Scientist: The target is riboflavin kinase from Sulfurimonas sp.: MFDGEVVIVDEVKHKDISVHSHKIREQLKCGDIKTANEFLGHNYTIEGKIVKGQGIGKKELVATINIEAKEFLVPKEGVYTTLTRIDDEEHFHPSVSFVGHRETTDGSFAIESHILDGEVLCVNKADIRFVSYIRENEKFDSLESLKKAIKSDIAKASKELKFLQL
The starting minibinder is: SSSSRMRARLYLAMIFRRYGGNLDRAELRSVFEDFMEEFGDDDPEDEEEEEAAFERFLDIAEELRR

A model of the two together, with the target as the first chain:
Amino acid sequence: MFDGEVVIVDEVKHKDISVHSHKIREQLKCGDIKTANEFLGHNYTIEGKIVKGQGIGKKELVATINIEAKEFLVPKEGVYTTLTRIDDEEHFHPSVSFVGHRETTDGSFAIESHILDGEVLCVNKADIRFVSYIRENEKFDSLESLKKAIKSDIAKASKELKFLQL
Amino acid sequence: SSSSRMRARLYLAMIFRRYGGNLDRAELRSVFEDFMEEFGDDDPEDEEEEEAAFERFLDIAEELRR
Repeated sequence: MFDGEVVIVDEVKHKDISVHSHKIREQLKCGDIKTANEFLGHNYTIEGKIVKGQGIGKKELVATINIEAKEFLVPKEGVYTTLTRIDDEEHFHPSVSFVGHRETTDGSFAIESHILDGEVLCVNKADIRFVSYIRENEKFDSLESLKKAIKSDIAKASKELKFLQL
Repeated sequence: SSSSRMRARLYLAMIFRRYGGNLDRAELRSVFEDFMEEFGDDDPEDEEEEEAAFERFLDIAEELRR
């Protein structure tokens, strides 16, 4: 039974990866990251260049990372529980990431990662692993509703990642 | 402390990226009070300590806006 199941899974996985490209894209576009990750066999990861706040020969401690990920399918706009790695470091930081257009500013598309466990030295690139979808981006009518949403986002991400928030 | 300052930067950065326009002093005090309740290390002992903590919070907000 084990040998038969392993062989079948390996062939189906290989065929499913090649056959499931539409399904993976559909799941990413609808924000069902967990199903997309199941099809992939790992967390969907975007790699991108860090923009703003970094220049050649300048290092800066930051808690927010903006990236450009031109070569990756960007998932549904919204707020996500993520893991973020800076440059070629081994450690992934717990994070909350926002994907979408900056409706309250210039309307530009952005992928922003907010590092939950401290500030990072941000130089060249970051990897963002998508763990789960939290909610849609919202246009907040009040500061109070925005504050509640942000506290909830941090709490959900911290709980899911088993990160002790203080 | 540095831990409290890091958390304040995180909270303010998330607020600034999602709230259009500049927050005035009254709005920043509202954010500060919420931050202290949810993420603050110590309650201020008196009004002078609270105002000093708020002024440090404002310095962080100013740093993030530049």
All structures and binding outcomes here are computed, not measured.

The first candidate is R18->K. In the binder's first helix, R18 touches the target's F98 and L146 and forms a salt bridge with E112. Is binding preserved?

Colleague: No, predicted binding is reduced, and the complex has no reliable placement. Lysine keeps the charge, so arginine's reach or flat, branched tip probably matters.

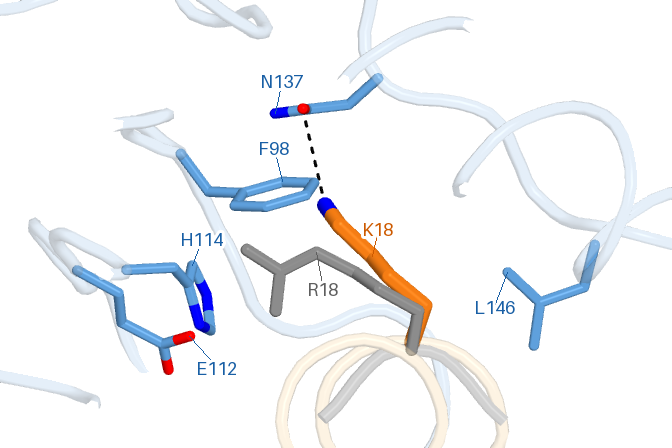
R18->K near the target's F98, E112 and L146, with the old side chain gray, the new one orange and target residues blue. Only one of the repeated predictions is pictured each time, with dashes for its possible hydrogen bonds; the discussion ignores those that don't recur across predictions.

Scientist: L10, on the same helix, contacts the target's H114 and L116. Would L10->H bind better or worse than the baseline?

Colleague: Worse, by prediction, with an uncertain pose. A polar ring may fit poorly against L116.

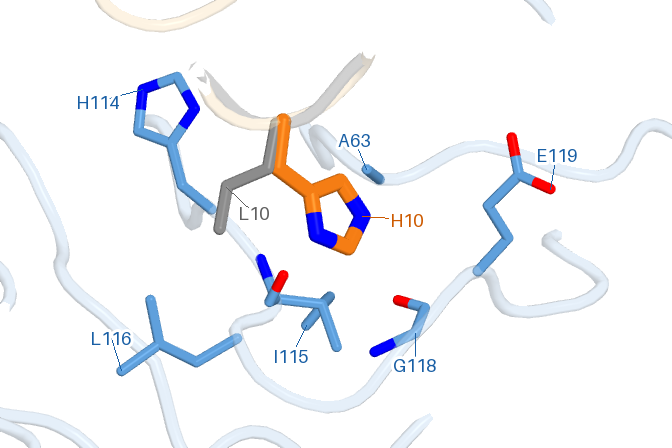
L10->H, overlaid on the baseline pose, near the target's H114 and L116.

Scientist: M14 reaches the target's V96, F98, H114, I150 and I154. Does M14->N make a better binder?

Colleague: No, a far worse one in the predictions, with no dependable pose. A short polar amide probably cannot fill that largely hydrophobic pocket.

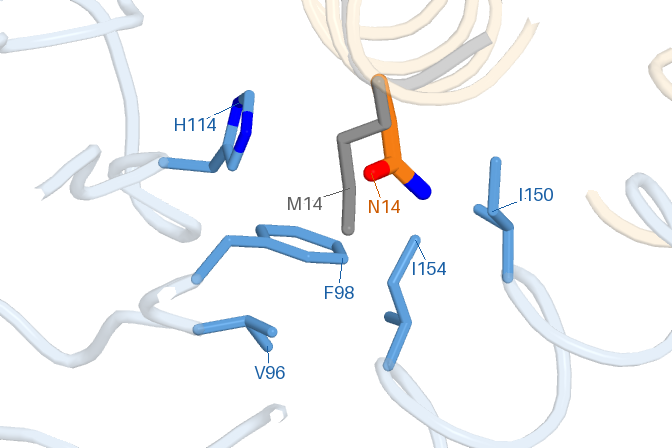
M14->N, overlaid on the baseline pose, among the target's V96, F98, H114, I150 and I154.

Scientist: Next is L10->F + R18->V + D34->P. We know the first two sites; D34, in the second helix, forms a salt bridge with the target's K151 and touches K147. Would you expect a looser hold?

Colleague: Yes, the modelled hold loosens greatly, and the pose is unresolved. Both salt bridges become impossible and proline may disrupt the helix, but no single swap can be blamed.

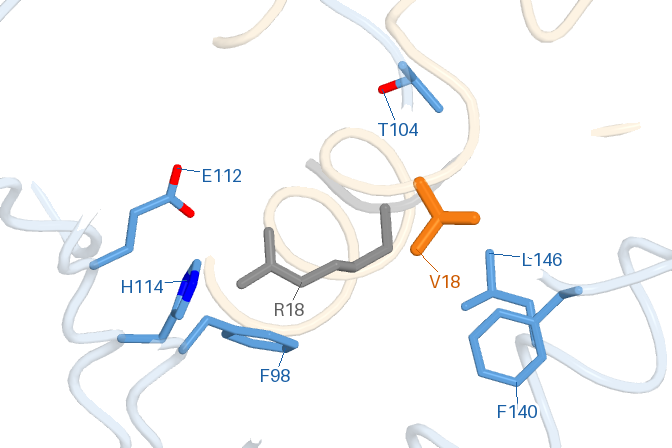
R18->V near the target's F98, E112 and L146.

Scientist: Back in the pocket around the target's V96 and F98, would M14->F mature affinity?

Colleague: No, it erodes predicted affinity and leaves the placement doubtful. Being hydrophobic seems insufficient: a rigid ring may not fit where flexible methionine does.

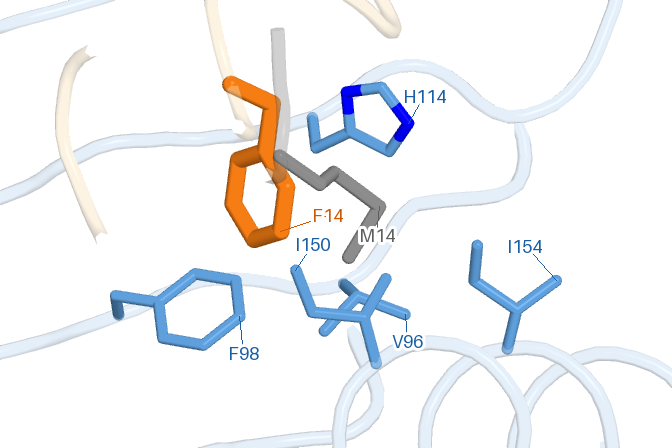
M14->F among the target's V96, F98, H114, I150 and I154.

Scientist: R9 pairs with the target's E119, I15 touches L146, and the binder's loop residue L23 touches L143. Does R9->E + I15->L + L23->Y weaken the interaction?

Colleague: Yes, the computed interaction weakens sharply, with no trustworthy pose. Glutamate could repel E119, though either of the other swaps might upset the packing.

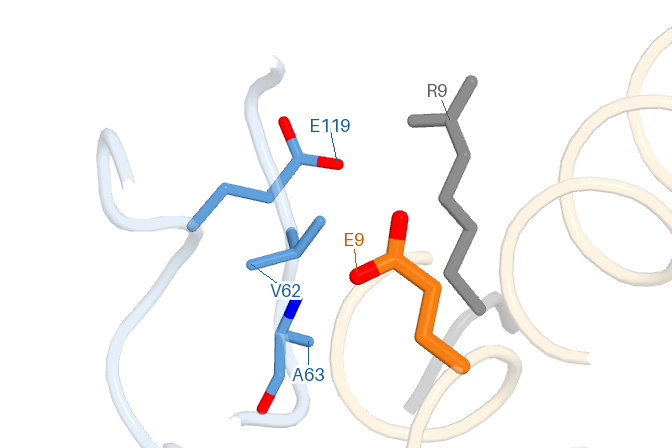
R9->E near the target's V62, A63 and E119.

Scientist: R7 has no steady contact, L10 meets the target's H114 and L116, and E38 rests against K151. Is binding preserved with R7->V + L10->F + E38->Q?

Colleague: No, predicted binding drops and the pose is unclear. Phenylalanine may crowd position 10, but its effect isn't isolated.

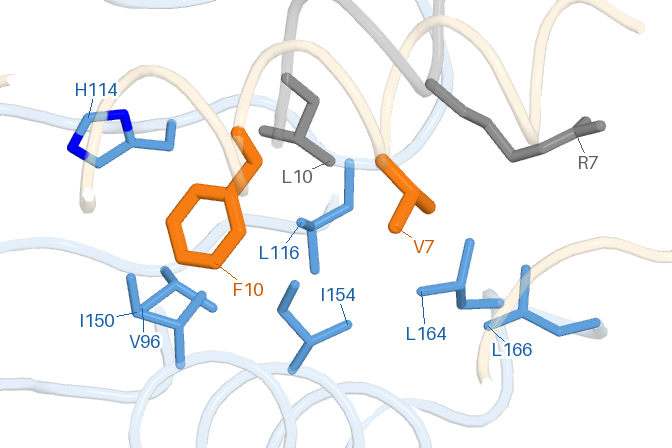
L10->F and R7->V near the target's H114, L116, I154 and L164.

Scientist: Would E38->K alone, beside the target's K151, bind better or worse?

Colleague: Neither; it's predicted to be about the same, so the baseline stays. Lysine still touches K151, while the binder's M6 loses contact with the target's E119. Charge at position 38 appears to matter little.

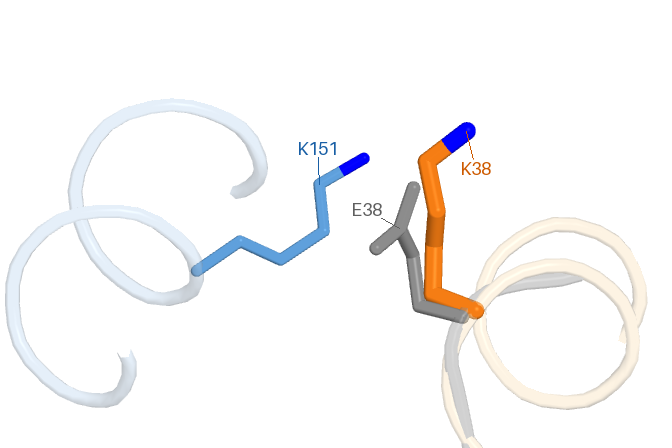
E38->K beside the target's K151.

Scientist: Does M14->S, in the pocket lined by the target's F98 and I150, make a better binder?

Colleague: No, a much worse one is predicted, without a settled pose. Serine probably leaves a cavity. Together with asparagine and phenylalanine, it suggests a need for both hydrophobicity and the right shape.

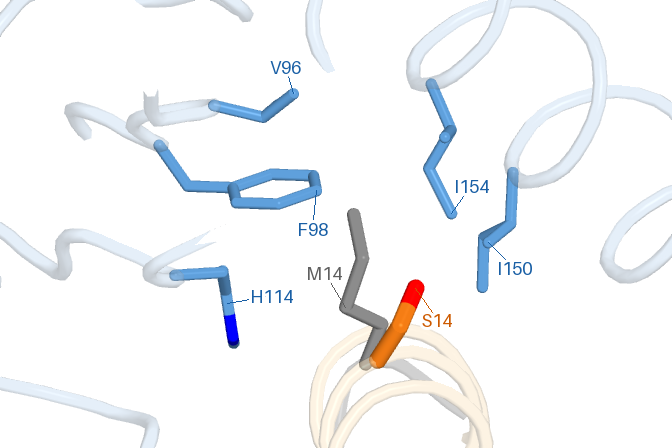
M14->S, overlaid on the baseline pose, among the target's V96, F98, I150 and I154.

Scientist: Y11, in the first helix, lies against the target's I150 and K151. Would you expect Y11->F to loosen the hold?

Colleague: No, the modelled hold tightens greatly, and this becomes the baseline. The ring touches the same residues, so contacts alone don't explain the gain. Perhaps tyrosine's hydroxyl was costly to bury there.

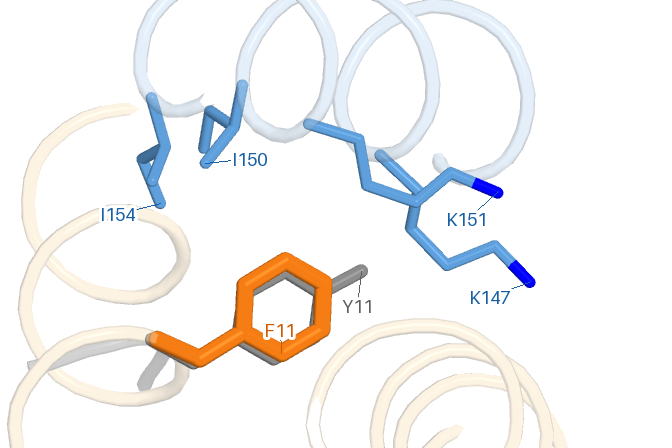
Y11->F near the target's K147, I150, K151 and I154.

Scientist: R7 now grazes the target's L166, R18 meets F98, L146 and E112, and the binder's loop residue Y19 covers L143 and L146. Would R7->W + R18->P + Y19->D mature affinity?

Colleague: No, predicted affinity erodes severely, and no clear pose emerges. Proline could distort the helix end, and aspartate puts charge against leucines, though the effects can't be separated.

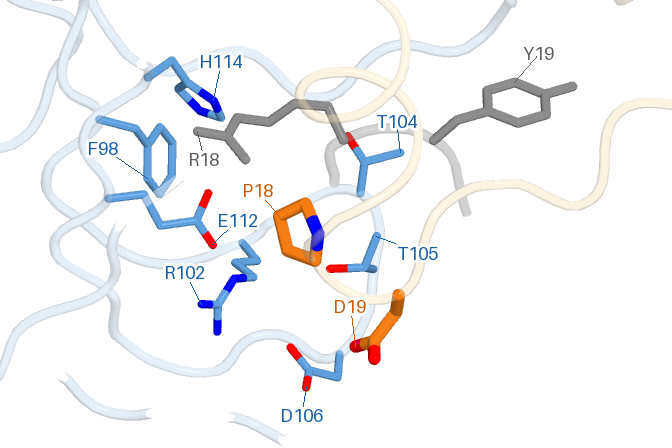
R18->P and Y19->D, overlaid on the baseline pose, near the target's F98, R102 and E112.

Scientist: Consider R7->L + R9->K + D34->T. Besides R7's faint contact and R9's pairing with the target's E119, D34 now bridges to K147 and K151 but sits near the like-charged E144. Does the interaction weaken?

Colleague: No, the predicted interaction tightens, and all three swaps enter the baseline. L7 reaches the target's L164, K9 keeps the E119 salt bridge, and T34 hydrogen-bonds to K147 while touching K151. The binder's I15, E38 and F39 also gain contacts. Added hydrophobic packing and less repulsion may both help, but the credit belongs to the set.

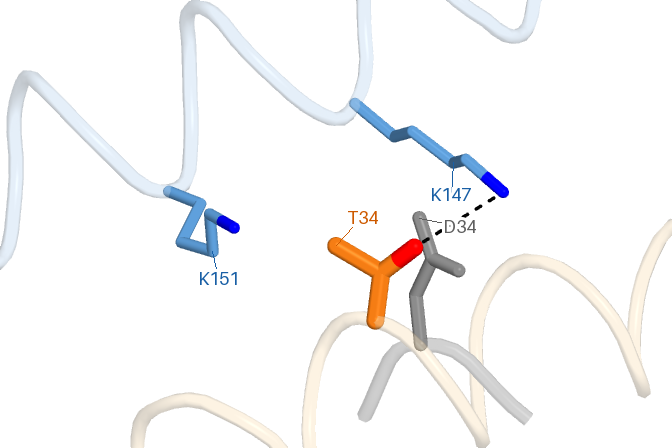
D34->T beside the target's K147 and K151.

Scientist: I15 now nestles against the target's L146, K147 and I150. Is binding preserved with I15->Q?

Colleague: No, predicted binding falls steeply and the placement becomes unreliable. A polar amide probably suits that greasy patch poorly.

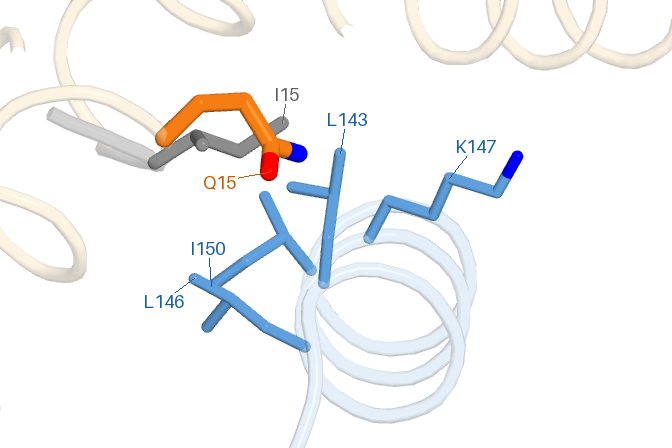
I15->Q, overlaid on the baseline pose, near the target's L146, K147 and I150.

Scientist: M6, early in the first helix, touches the target's G118. Would M6->D bind better or worse?

Colleague: About the same by prediction, so methionine stays. Aspartate also touches G118, suggesting a tolerant edge position.

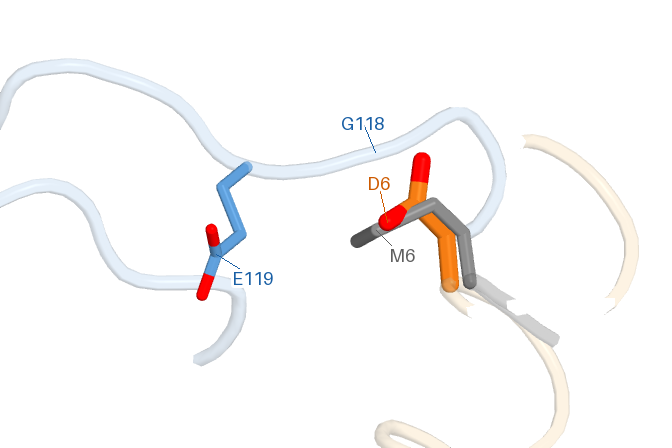
M6->D near the target's G118 and E119.

Scientist: K9 pairs with the target's E119, L10 meets H114 and L116, and F39 touches K151 and I154. Does K9->D + L10->E + F39->I make a better binder?

Colleague: No, a far worse one as modelled, with an uncertain pose. New acids near the target's D117 and E119 may be repelled, and losing the aromatic ring could contribute too.

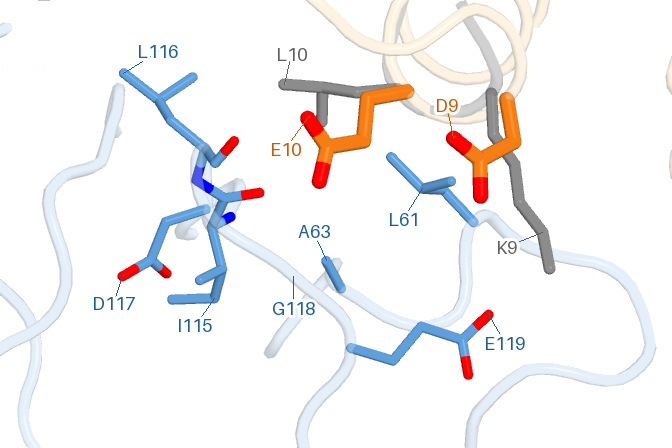
L10->E and K9->D, overlaid on the baseline pose, near the target's L116, D117 and E119.

Scientist: L23 contacts the target's L143 from the binder's loop. Would you expect L23->F to loosen the hold?

Colleague: Yes, the predicted hold loosens greatly, and the pose is doubtful. The loop may lack room for a ring, which would also fit the earlier combination containing tyrosine here.

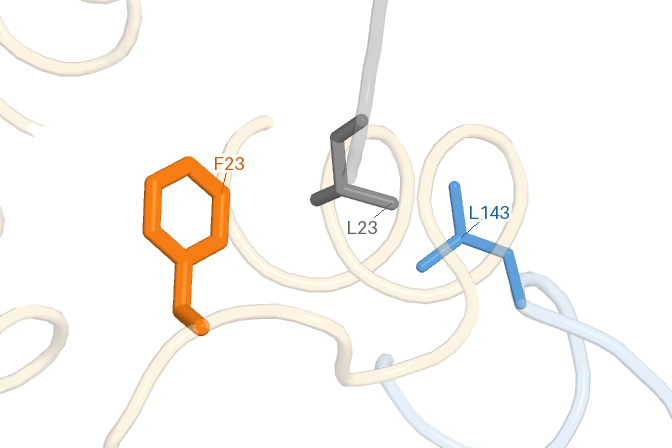
L23->F, overlaid on the baseline pose, beside the target's L143.

Scientist: Would L10->A, replacing the leucine against the target's H114 and L116, mature affinity?

Colleague: Yes, predicted affinity improves, making this the baseline. Alanine keeps only the L116 contact, but the binder's L7 gains L116 and I154, and M6 moves from G118 to L61. K9 loses its E119 salt bridge, while the binder's R17 no longer sits near the target's like-charged R102. A small side chain may let the helix settle better, consistent with the setbacks in candidates carrying histidine, phenylalanine or glutamate here.

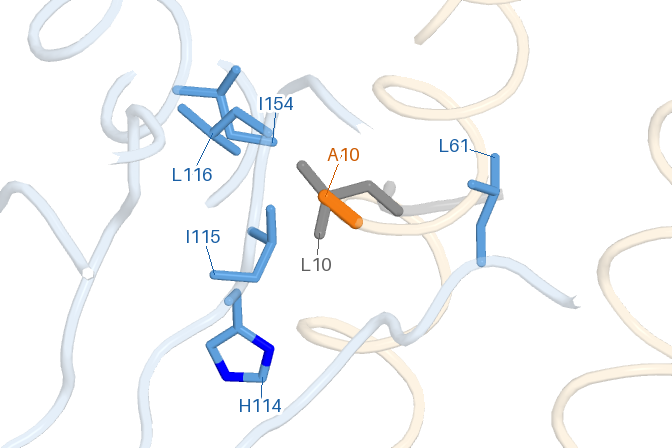
L10->A near the target's L61, H114, L116 and I154.

Scientist: K9 now hydrogen-bonds to the backbone of the target's L61 and touches A63. Does K9->R weaken the interaction?

Colleague: No, the computed interaction is essentially unaffected, and lysine stays. Arginine makes the same contacts, though the binder's L7 loses the target's I154. Either long basic side chain seems to serve.

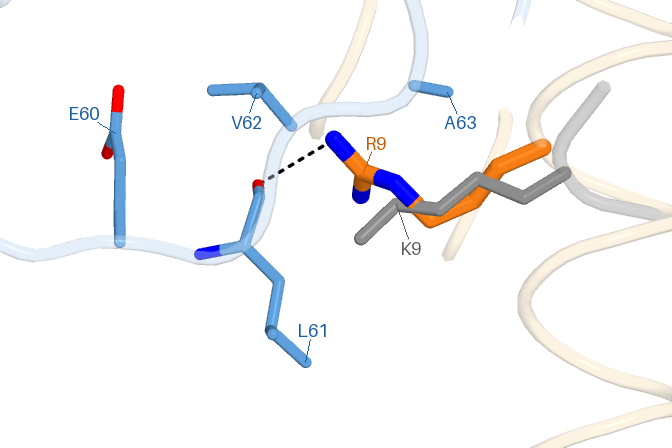
K9->R near the target's E60, L61, V62 and A63.

Scientist: Which design comes out best overall?

Colleague: The one carrying R7->L + R9->K + L10->A + Y11->F + D34->T, predicted to bind far better than the start, with a confidently modelled interface: SSSSRMLAKAFLAMIFRRYGGNLDRAELRSVFETFMEEFGDDDPEDEEEEEAAFERFLDIAEELRR

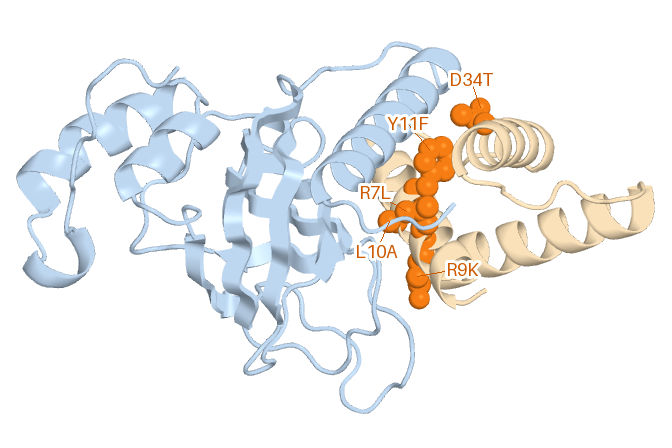
The final complex, with the target pale blue, the binder pale orange and side chains that differ from the start as orange spheres.

Scientist: What does this target want from a binder?

Colleague: The predictions favor a closely fitted hydrophobic face on the first helix. Flexible M14 fills the pocket formed by the target's V96, F98, H114, I150 and I154, flanked by F11 without a hydroxyl and a nonpolar I15. Position 10 does best small, with L7 reaching the target's L116, I154 and L164. Arginine is preferred to lysine at 18, against the target's F98 and L146, and the binder's Y19 and L23 cover L143.

On the second helix, T34 and F39 meet the target's surface around K147, K151 and I154, though neither is tested alone. Positions 6 and 38 tolerate the charged swaps tried, and 9 accepts lysine or arginine.

The predictions argue against polar residues at 14 or 15 and rings at 14 or 23. Histidine at 10 also fares poorly. Helix prolines and acids at 9, 10 or 19 look unfavorable, but that evidence comes only from combined swaps.